# Reshaping a minibinder for a Thermoplasma HxlR-type protein

The target is an HxlR-type helix-turn-helix domain protein from Thermoplasma.

Target sequence: MKGDRTLSCMIKTDRGEICIDPAEPILHIIGKKYAIFIVSVLGNDNTRKNFNDLMRAVPGISSTMLSARLHEMNECGLIERHEGDIVTYELTERGREIRKRMLPLIEYLADAD

The binder is a 94-residue miniprotein.

Starting sequence: GDERLKKIAKKLKPLLEEAGDDEEAQSDVIFENFGDASDSEFEAVLAVKILVKLGSDASIAELKKALVEEGFIDEDDEEIDDDALEKMKEAFLN

The predicted pose of the binder on its target:
């Protein structure tokens, strides 16, 4: 129900409640399979990546799944698609900010080994 | 419904033929022609791509295998009914 902003204030922190729309598009997209990893890899060196670069960087992803993730991320403003002789992808400013905040989670998960 | 999916297939078939087996080229042509679609419409386009690449001779088992390989369903997903897949295949290919 994107047109009716219904906030949930059910997330408790040491400093109070967080009120957020559970249907926030970025929340929806980032929770999908491979989404966090694609965002993370795109920010490694701030270079543009083509489709095949991303296929190699995300083992196990299908080309159809990658296309779906790239479309979704482009629509919600996490990435930008650049047309030219070779199509490339990069994080937007908002995408870089999201990545910055997700890196501690990824580091924690990697250290749990 | 079915009529919209048939229109997608009619537009997509020649584009995929031009792209051939190059997965990057396939993604690029799909984005060029359907990139402004909603996420749900874009997923429908990707499902049609799978059916177009399989062709009318593909079995239901081949369709399921392709959907698993492309990430549309999980390998152990028993929620997908063979009858529904057959109807989807007939709608896309006719």

The binding site follows the target helix running from Ser63 to Glu75. Near one end, the target's Ser62 and Thr64 offer hydroxyl groups for hydrogen bonding. Its small Ser67 and Ala68 occupy the middle, followed by His71 and the acidic Glu72. Alongside lies a second target patch, formed by Phe51, Asn52, Arg81 and Val87.

The binder's second helix spans this side patch and the target helix, its third lies along the target helix, and its fourth reaches the target's Thor64. All structures and binding effects here are computed predictions, with no experiments behind them. Each variant is built from, and compared with, the current lead, meaning the best design so far.

## S27K and F42V

Do S27K and F42V make this a weaker binder?

Result: Yes, it is predicted to be far weaker, and the starting design stays.

In the binder's second helix, Ser27 rests against the target's Phe51 and hydrogen-bonds to its Ser67. In the third, Phe42 covers the target's Ser67, Ala68 and His71. The variant has no reliable bound structure. Lysine may crowd a small space, or valine may leave a gap.

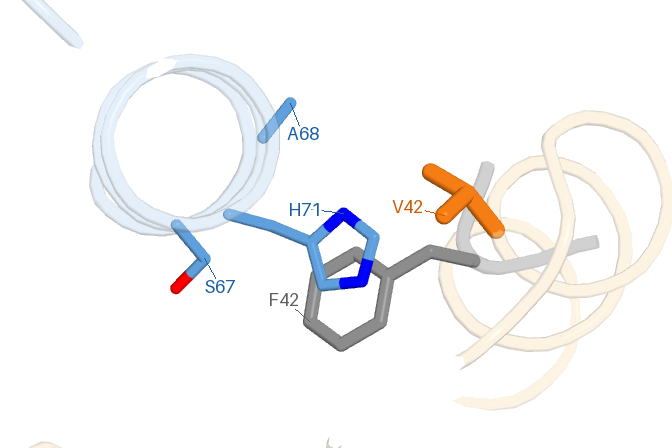
F42V laid onto the earlier pose, with the old side chain gray, the new one orange, and target Ser67, Ala68 and His71 blue. In every panel, a dashed line is a polar contact in that particular model; the description keeps to bonds found in a majority of the models.

## E24Q, F34Q and G35L

How is binding affected by E24Q, F34Q and G35L?

Result: Negatively, and by a large predicted margin.

Binder Glu24 lies against target Asn50, Phe51 and Asn52, hydrogen-bonding to the last. Binder Phe34 only grazes target His71, while the adjacent loop residue Gly35 bonds to it through the backbone. Leucine could distort that loop, but the variant cannot be placed confidently enough to tell.

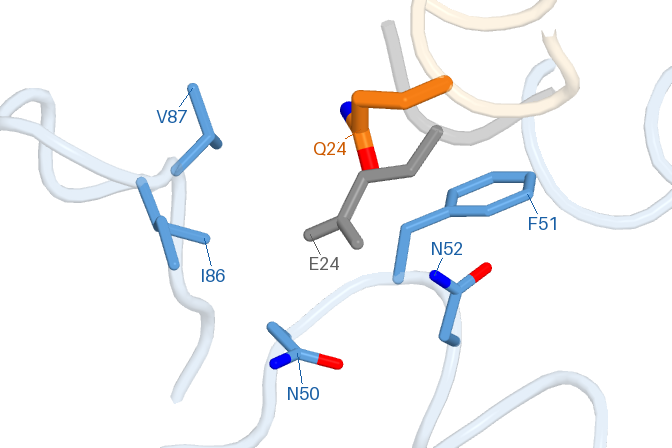
E24Q beside target Asn50, Phe51 and Asn52.

## E23P

Relative to the current lead, would E23P be expected to raise or lower binding?

Result: Raise it, most likely. E23P is carried forward.

Early in the binder's second helix, Glu23 contacts the target's Ser63. Proline leans on the target's Phe51 instead. Its nonpolar ring suits an aromatic neighbour, and proline is often comfortable near the start of a helix. Simply removing the glutamate may also help.

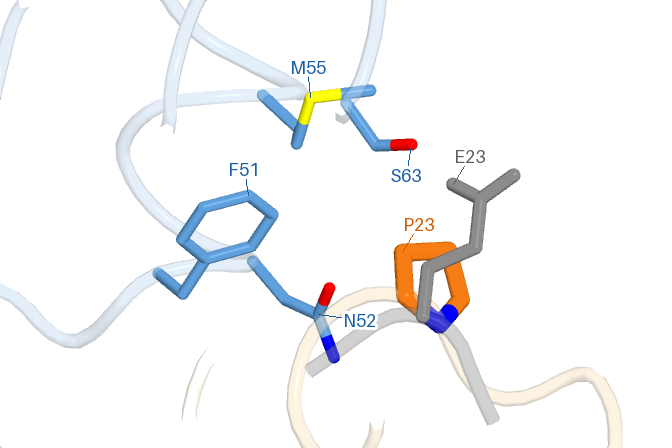
E23P with target Phe51, Asn52, Met55 and Ser63.

## D28Y and G71V

Does binding get worse or better with D28Y and G71V?

Result: Much worse, most likely.

In the current lead, Asp28 in the second helix forms a salt bridge with target Arg81 and touches target Val87. The binder's loop residue Gly71 brushes target Met65. Tyrosine gives up the charge pairing and valine restricts the loop, so either could be responsible; no dependable complex emerges.

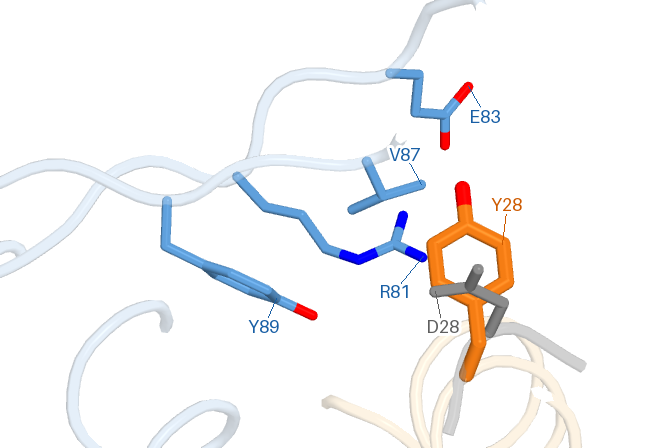
D28Y laid onto the earlier pose, near target Arg81, Glu83, Val87 and Tyr89.

## P23S, D28N and D39N

Are P23S, D28N and D39N likely to strengthen binding?

Result: Yes, the prediction improves, and all three replacements are kept.

Binder Ser23 only skims target Phe51 and Ser63, so the proline contact appears dispensable. Binder Asn28 trades the salt bridge to target Arg81 for a hydrogen bond. In the third helix, Asn39 preserves the bond to target His71 and the contact with target Glu72. Losing a negative charge beside that glutamate plausibly helps, though this replacement is not tested alone.

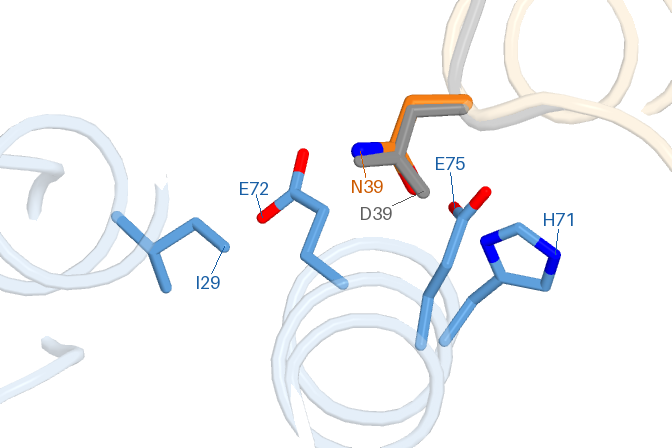
D39N near target His71, Glu72 and Glu75.

## G35T, F42T and E70T

Would G35T, F42T and E70T tighten or loosen the grip on the target?

Result: Loosen it greatly, according to the prediction.

The binder's Gly35 and Phe42 both engage target His71, while Glu70 in its fourth helix hydrogen-bonds to target Ser62 and Thor64. The new contacts are uncertain. Threonine is less flexible than glycine and shorter than the other two, so both ends of the interface may suffer.

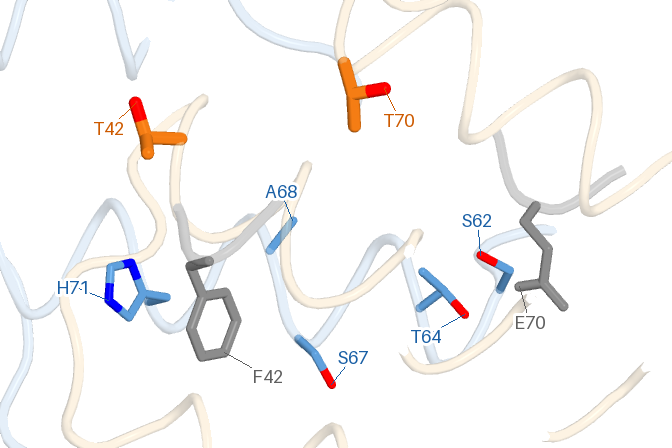
E70T and F42T laid onto the earlier pose, with target Ser62, Thr64, Ser67 and His71.

## F42Y

Does F42Y make this a weaker binder?

Result: No, predicted binding is about the same, and the current lead stays.

Binder Tyr42 keeps phenylalanine's contact with target His71 but loses the one with target Ser67. The binder's Phe31 also comes away from target Ser67 and Leu70. These losses cost little, suggesting that a ring against the histidine matters more.

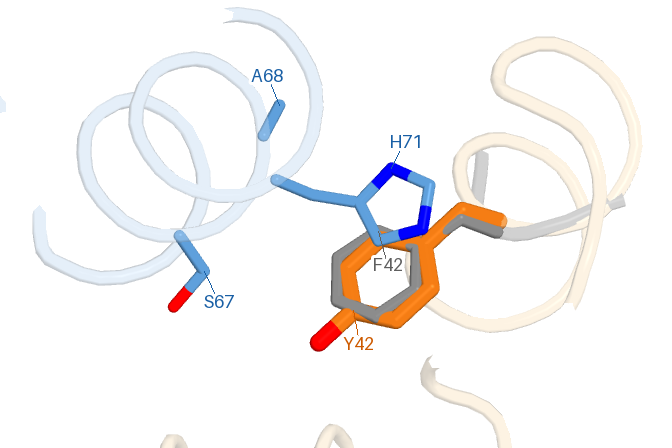
F42Y beside target Ser67, Ala68 and His71.

## E24I, G35S and L46K

How is binding affected by E24I, G35S and L46K?

Result: Negatively, with a steep predicted drop.

Isoleucine cannot reproduce the side-chain bond from binder Glu24 to target Asn52, and serine alters the glycine loop beside target His71. Leu46, in the binder's third helix, covers target Thor64, Ser67 and Ala68, where lysine might bury an unpaired charge. Without a trustworthy complex, all three remain suspects.

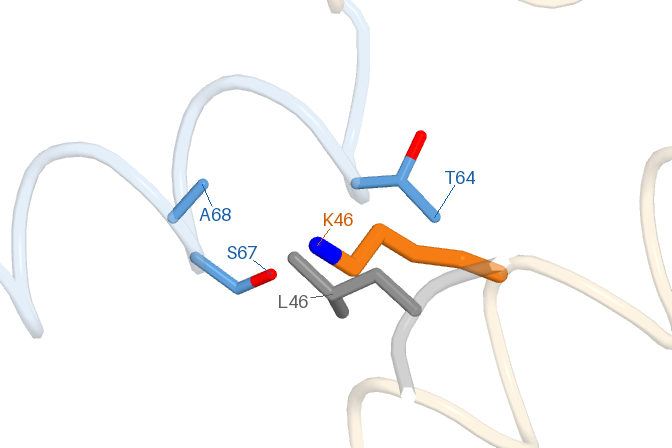
L46K with target Thor64, Ser67 and Ala68.

## N28Y, K49L and E70F

Would N28Y, K49L and E70F be expected to raise or lower binding relative to the current lead?

Result: Lower it sharply, most likely.

Binder Asn28 hydrogen-bonds to target Arg81, while Lys49 in the binder's third helix joins Glu70 in bonding to target Thor64. The variant finds no convincing position. Its greasier side chains probably match these polar partners poorly.

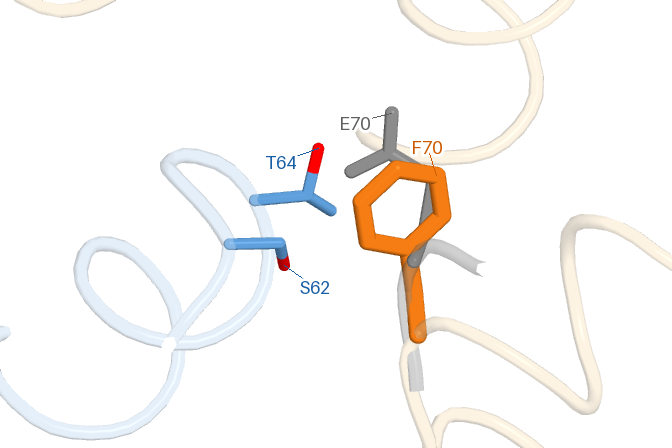
E70F laid onto the earlier pose, beside target Ser62 and Thr64.

## N28D, K49I and E70D

Does binding get worse or better with N28D, K49I and E70D?

Result: Far worse, the prediction says.

Binder Asp28 regains the salt bridge to target Arg81 but leaves target Val87. Binder Ile49 and Asp70 both lose their hydrogen bonds to target Thor64, although the aspartate bonds to target Ser62. Binder Ser27 also releases target Ser67. Losing the threonine's partners may outweigh the restored charge pair.

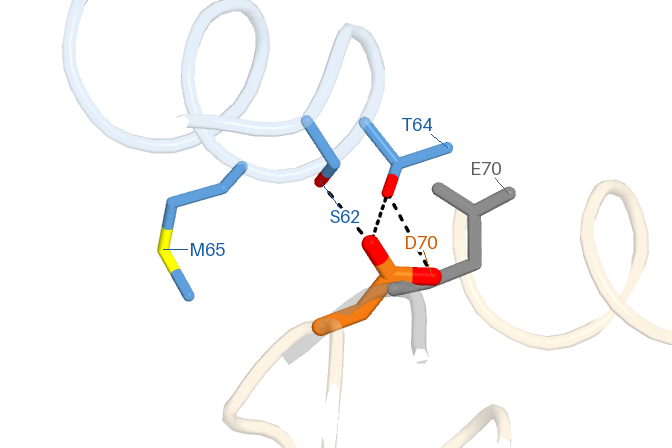
E70D near target Ser62, Thr64 and Met65.

## F31W, F42Y and I50T

Are F31W, F42Y and I50T likely to strengthen binding?

Result: Yes, predicted binding improves, and this variant becomes the current lead.

In the binder's second helix, Trp31 keeps contacts with target Leu70, His71 and Arg81, exchanging target Ser67 for Asn74. Binder Tyr42 stays on the histidine, and Thr50, like the isoleucine before it, hardly reaches target Thor64.

Elsewhere, binder Glu24 gains target Asn50 and binder Asn39 gains target Glu75, while binder Glu43 parts from target Lys32 and Glu72. Since F42Y alone is neutral, tryptophan's broader ring is an appealing explanation, but an unproven one.

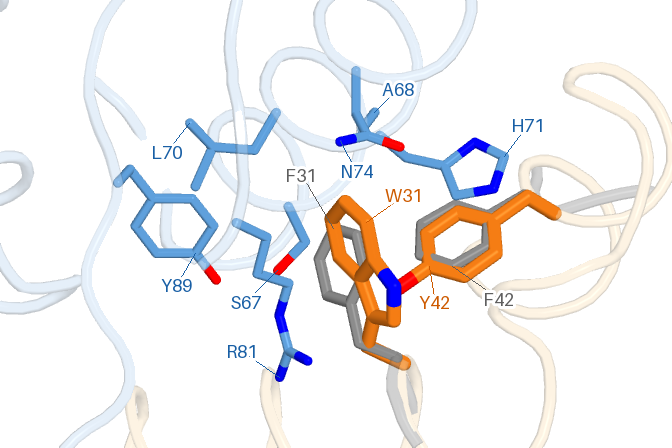
F31W and F42Y with target Ser67, Leu70, His71, Asn74 and Arg81.

## E24D and E70G

Would E24D and E70G tighten or loosen the grip?

Result: They are expected to loosen it considerably.

The shorter binder Asp24 retains target Phe51 but loses target Asn50 and Asn52. Binder Gly70 gives up the hydrogen bond to target Ser62 and most contact with target Thor64. Both changes look like a loss of reach.

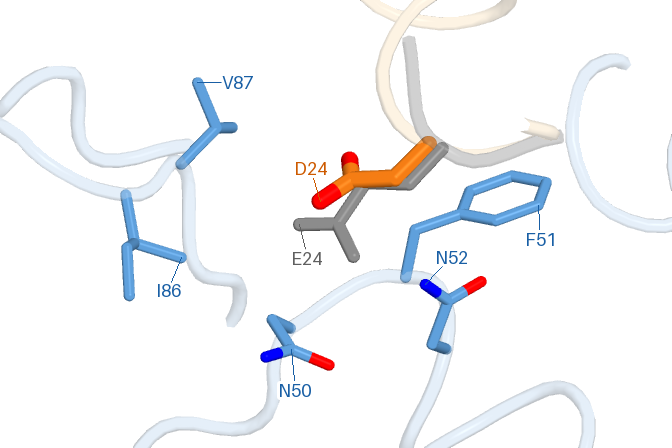
E24D beside target Asn50, Phe51 and Asn52.

## E43D

Does E43D make this a weaker binder?

Result: No, computed binding is essentially unchanged, and the replacement is not kept.

Glu43, in the binder's third helix, now has no consistent target partner. Aspartate sits near the like-charged target Glu72, and binder Glu24 slips off target Asn50. Neither shift seems to matter much.

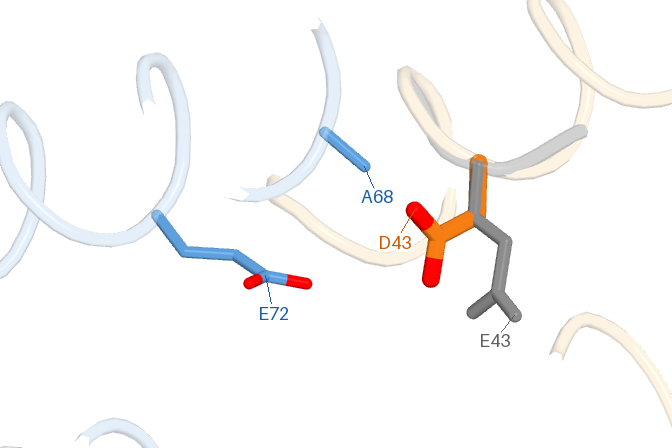
E43D near target Ala68 and Glu72.

## Y42W, E70Q and F72H

How is binding affected by Y42W, E70Q and F72H?

Result: Negatively, and the predicted loss is large.

Binder Trp42 stays on target His71 and adds a bond to the backbone of target Ser67, but binder Trp31 loses target Leu70. Binder Gln70 keeps glutamate's contacts, while His72, in the following loop, largely loses phenylalanine's contact with target Thor64. Poorer packing or the missing charge could outweigh the extra bond.

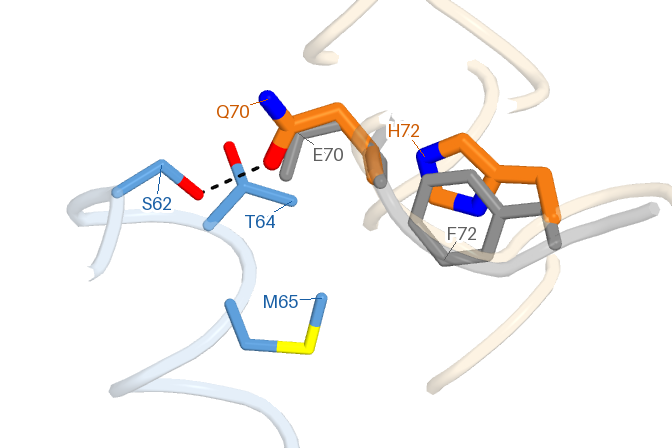
E70Q and F72H with target Ser62, Thr64 and Met65.

## E24H, L46E and E70P

Against the current lead, would E24H, L46E and E70P be expected to raise or lower binding?

Result: Lower it a great deal, most likely.

The binder's two glutamates hydrogen-bond to target Asn52 and Ser62, and its Leu46 covers target Ser67 and Ala68. No clear binding arrangement is found for the variant. Those bonds may break, a charge may be buried, and proline may disturb the fourth helix.

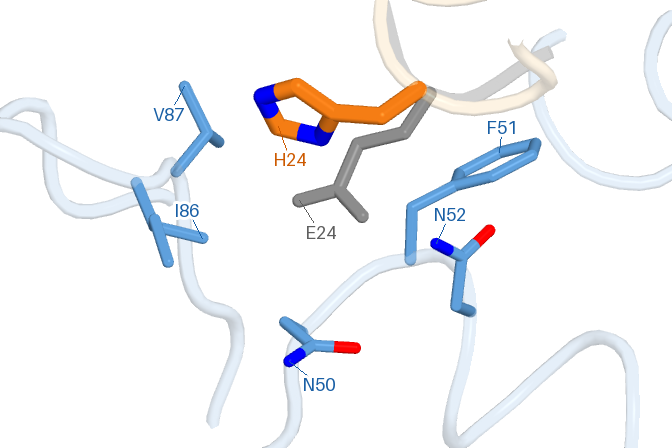
E24H near target Asn50, Phe51 and Asn52.

## Y42R and F72Y

Does binding get worse or better with Y42R and F72Y?

Result: It is predicted to get much worse.

Binder Tyr42 presents a ring to target His71, as binder Phe72 does to target Thor64. Flexible, charged arginine is the more drastic replacement, but with the variant's placement unresolved, tyrosine's added hydroxyl cannot be cleared.

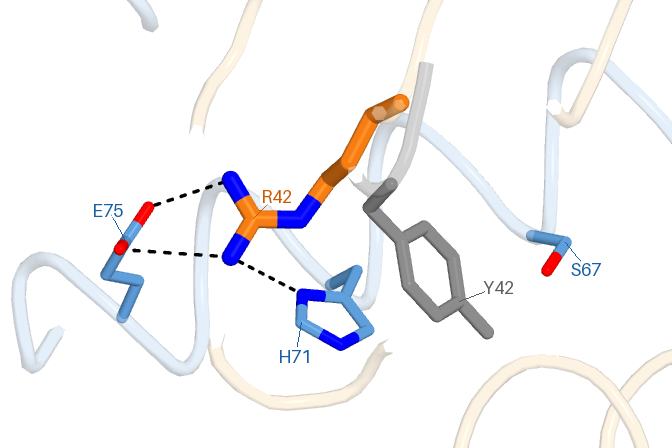
Y42R with target Ser67, His71 and Glu75.

## S27A and E70D

Are S27A and E70D likely to strengthen binding?

Result: Yes, stronger binding is predicted, and both join the current lead.

Binder Ala27 keeps serine's contact with target Phe51, using a nonpolar side chain that favors helices. Binder Asp70 retains a bond to target Ser62 and adds one to target Thor64. Binder Glu24 also gains a bond to the backbone of target Asn52.

In the earlier variant with N28D and K49I, the same aspartate misses the threonine. Its value may depend on neighbours such as binder Lys49.

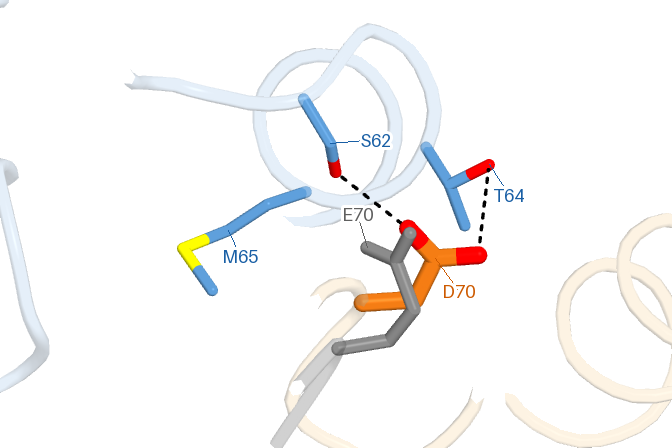
E70D beside target Ser62, Thr64 and Met65.

## K7E, G71E and I80Y

Would K7E, G71E and I80Y tighten or loosen the grip?

Result: Loosen it, by a wide computed margin.

Neither Lys7 in the binder's first helix nor its loop residue Ile80 steadily touches the target, and its Gly71 only grazes target Met65. The variant cannot be positioned reliably, and the old contacts do not explain why.

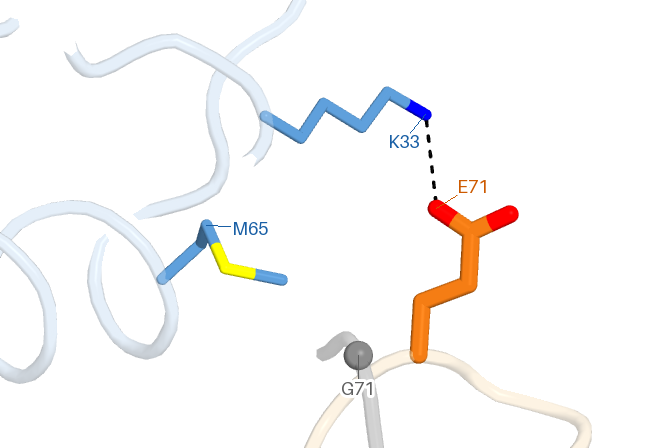
G71E near target Lys33 and Met65.

## G71E

Does G71E alone make this a weaker binder?

Result: Yes, far weaker in the prediction, so glycine stays.

Binder Glu71 forms a salt bridge with target Lys33 and sits more fully against target Met65, while binder Glu24 loses its bond to the backbone of target Asn52. These contacts hardly account for so large a drop. The loop may need a backbone shape that glycine adopts more easily.

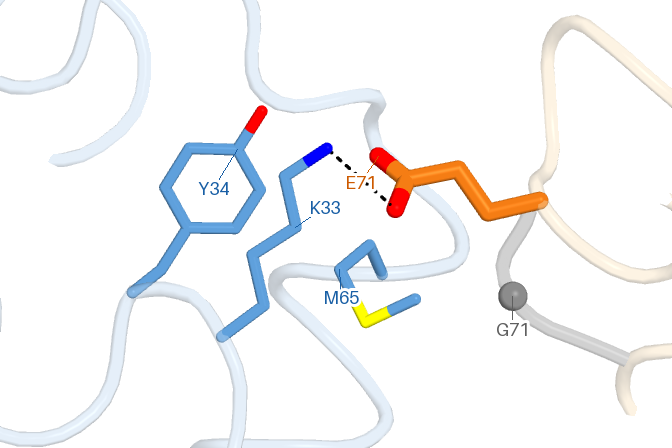
G71E with target Lys33, Tyr34 and Met65.

## The final design

The best design is the S27A and E70D variant, which is predicted to bind far better than the start. Altogether it carries E23S, S27A, D28N, F31W, D39N, F42Y, I50T and E70D.

Final sequence: GDERLKKIAKKLKPLLEEAGDDSEAQANVIWENFGDASNSEYEAVLAVKTLVKLGSDASIAELKKALVEDGFIDEDDEEIDDDALEKMKEAFLN

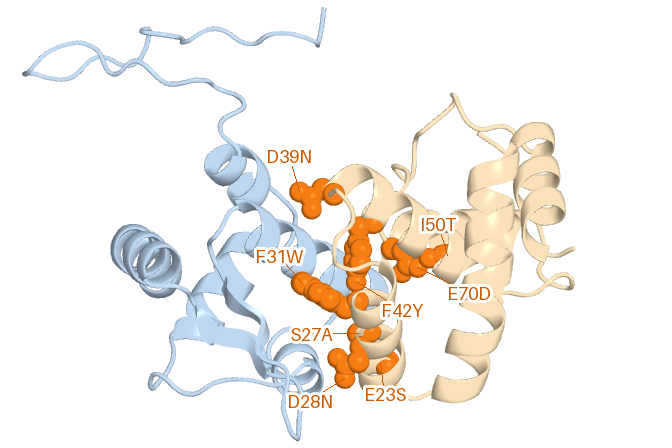
The final complex, with the target pale blue, the binder pale orange and side chains that differ from the start as orange spheres.

## What this target wants from a binder

Around the target's His71, the predictions favor aromatic packing supported by hydrogen bonds. The binder supplies Trp31, phenylalanine or tyrosine at position 42, and the backbone of Gly35 and Ala37. Its neutral Asn39 bonds to the histidine without placing a charge beside target Glu72.

On the side patch, they favor the binder's long Glu24 reaching target Asn52, its small Ala27 against target Phe51, and its polar Asn28 beside target Arg81. Around target Thor64, they favor nonpolar cover from binder Leu46 and Phe72, with hydrogen bonds from binder Lys49 and Asp70.

The clearest replacement to avoid is glutamate for binder Gly71, which is predicted to hurt even though it adds a salt bridge. Other warnings come from combined replacements and are less certain. In the binder, the predictions disfavor replacing Glu24 or Gly35, removing the ring at position 42, charging position 46, and stripping the hydrogen-bonding groups from positions 49 and 70.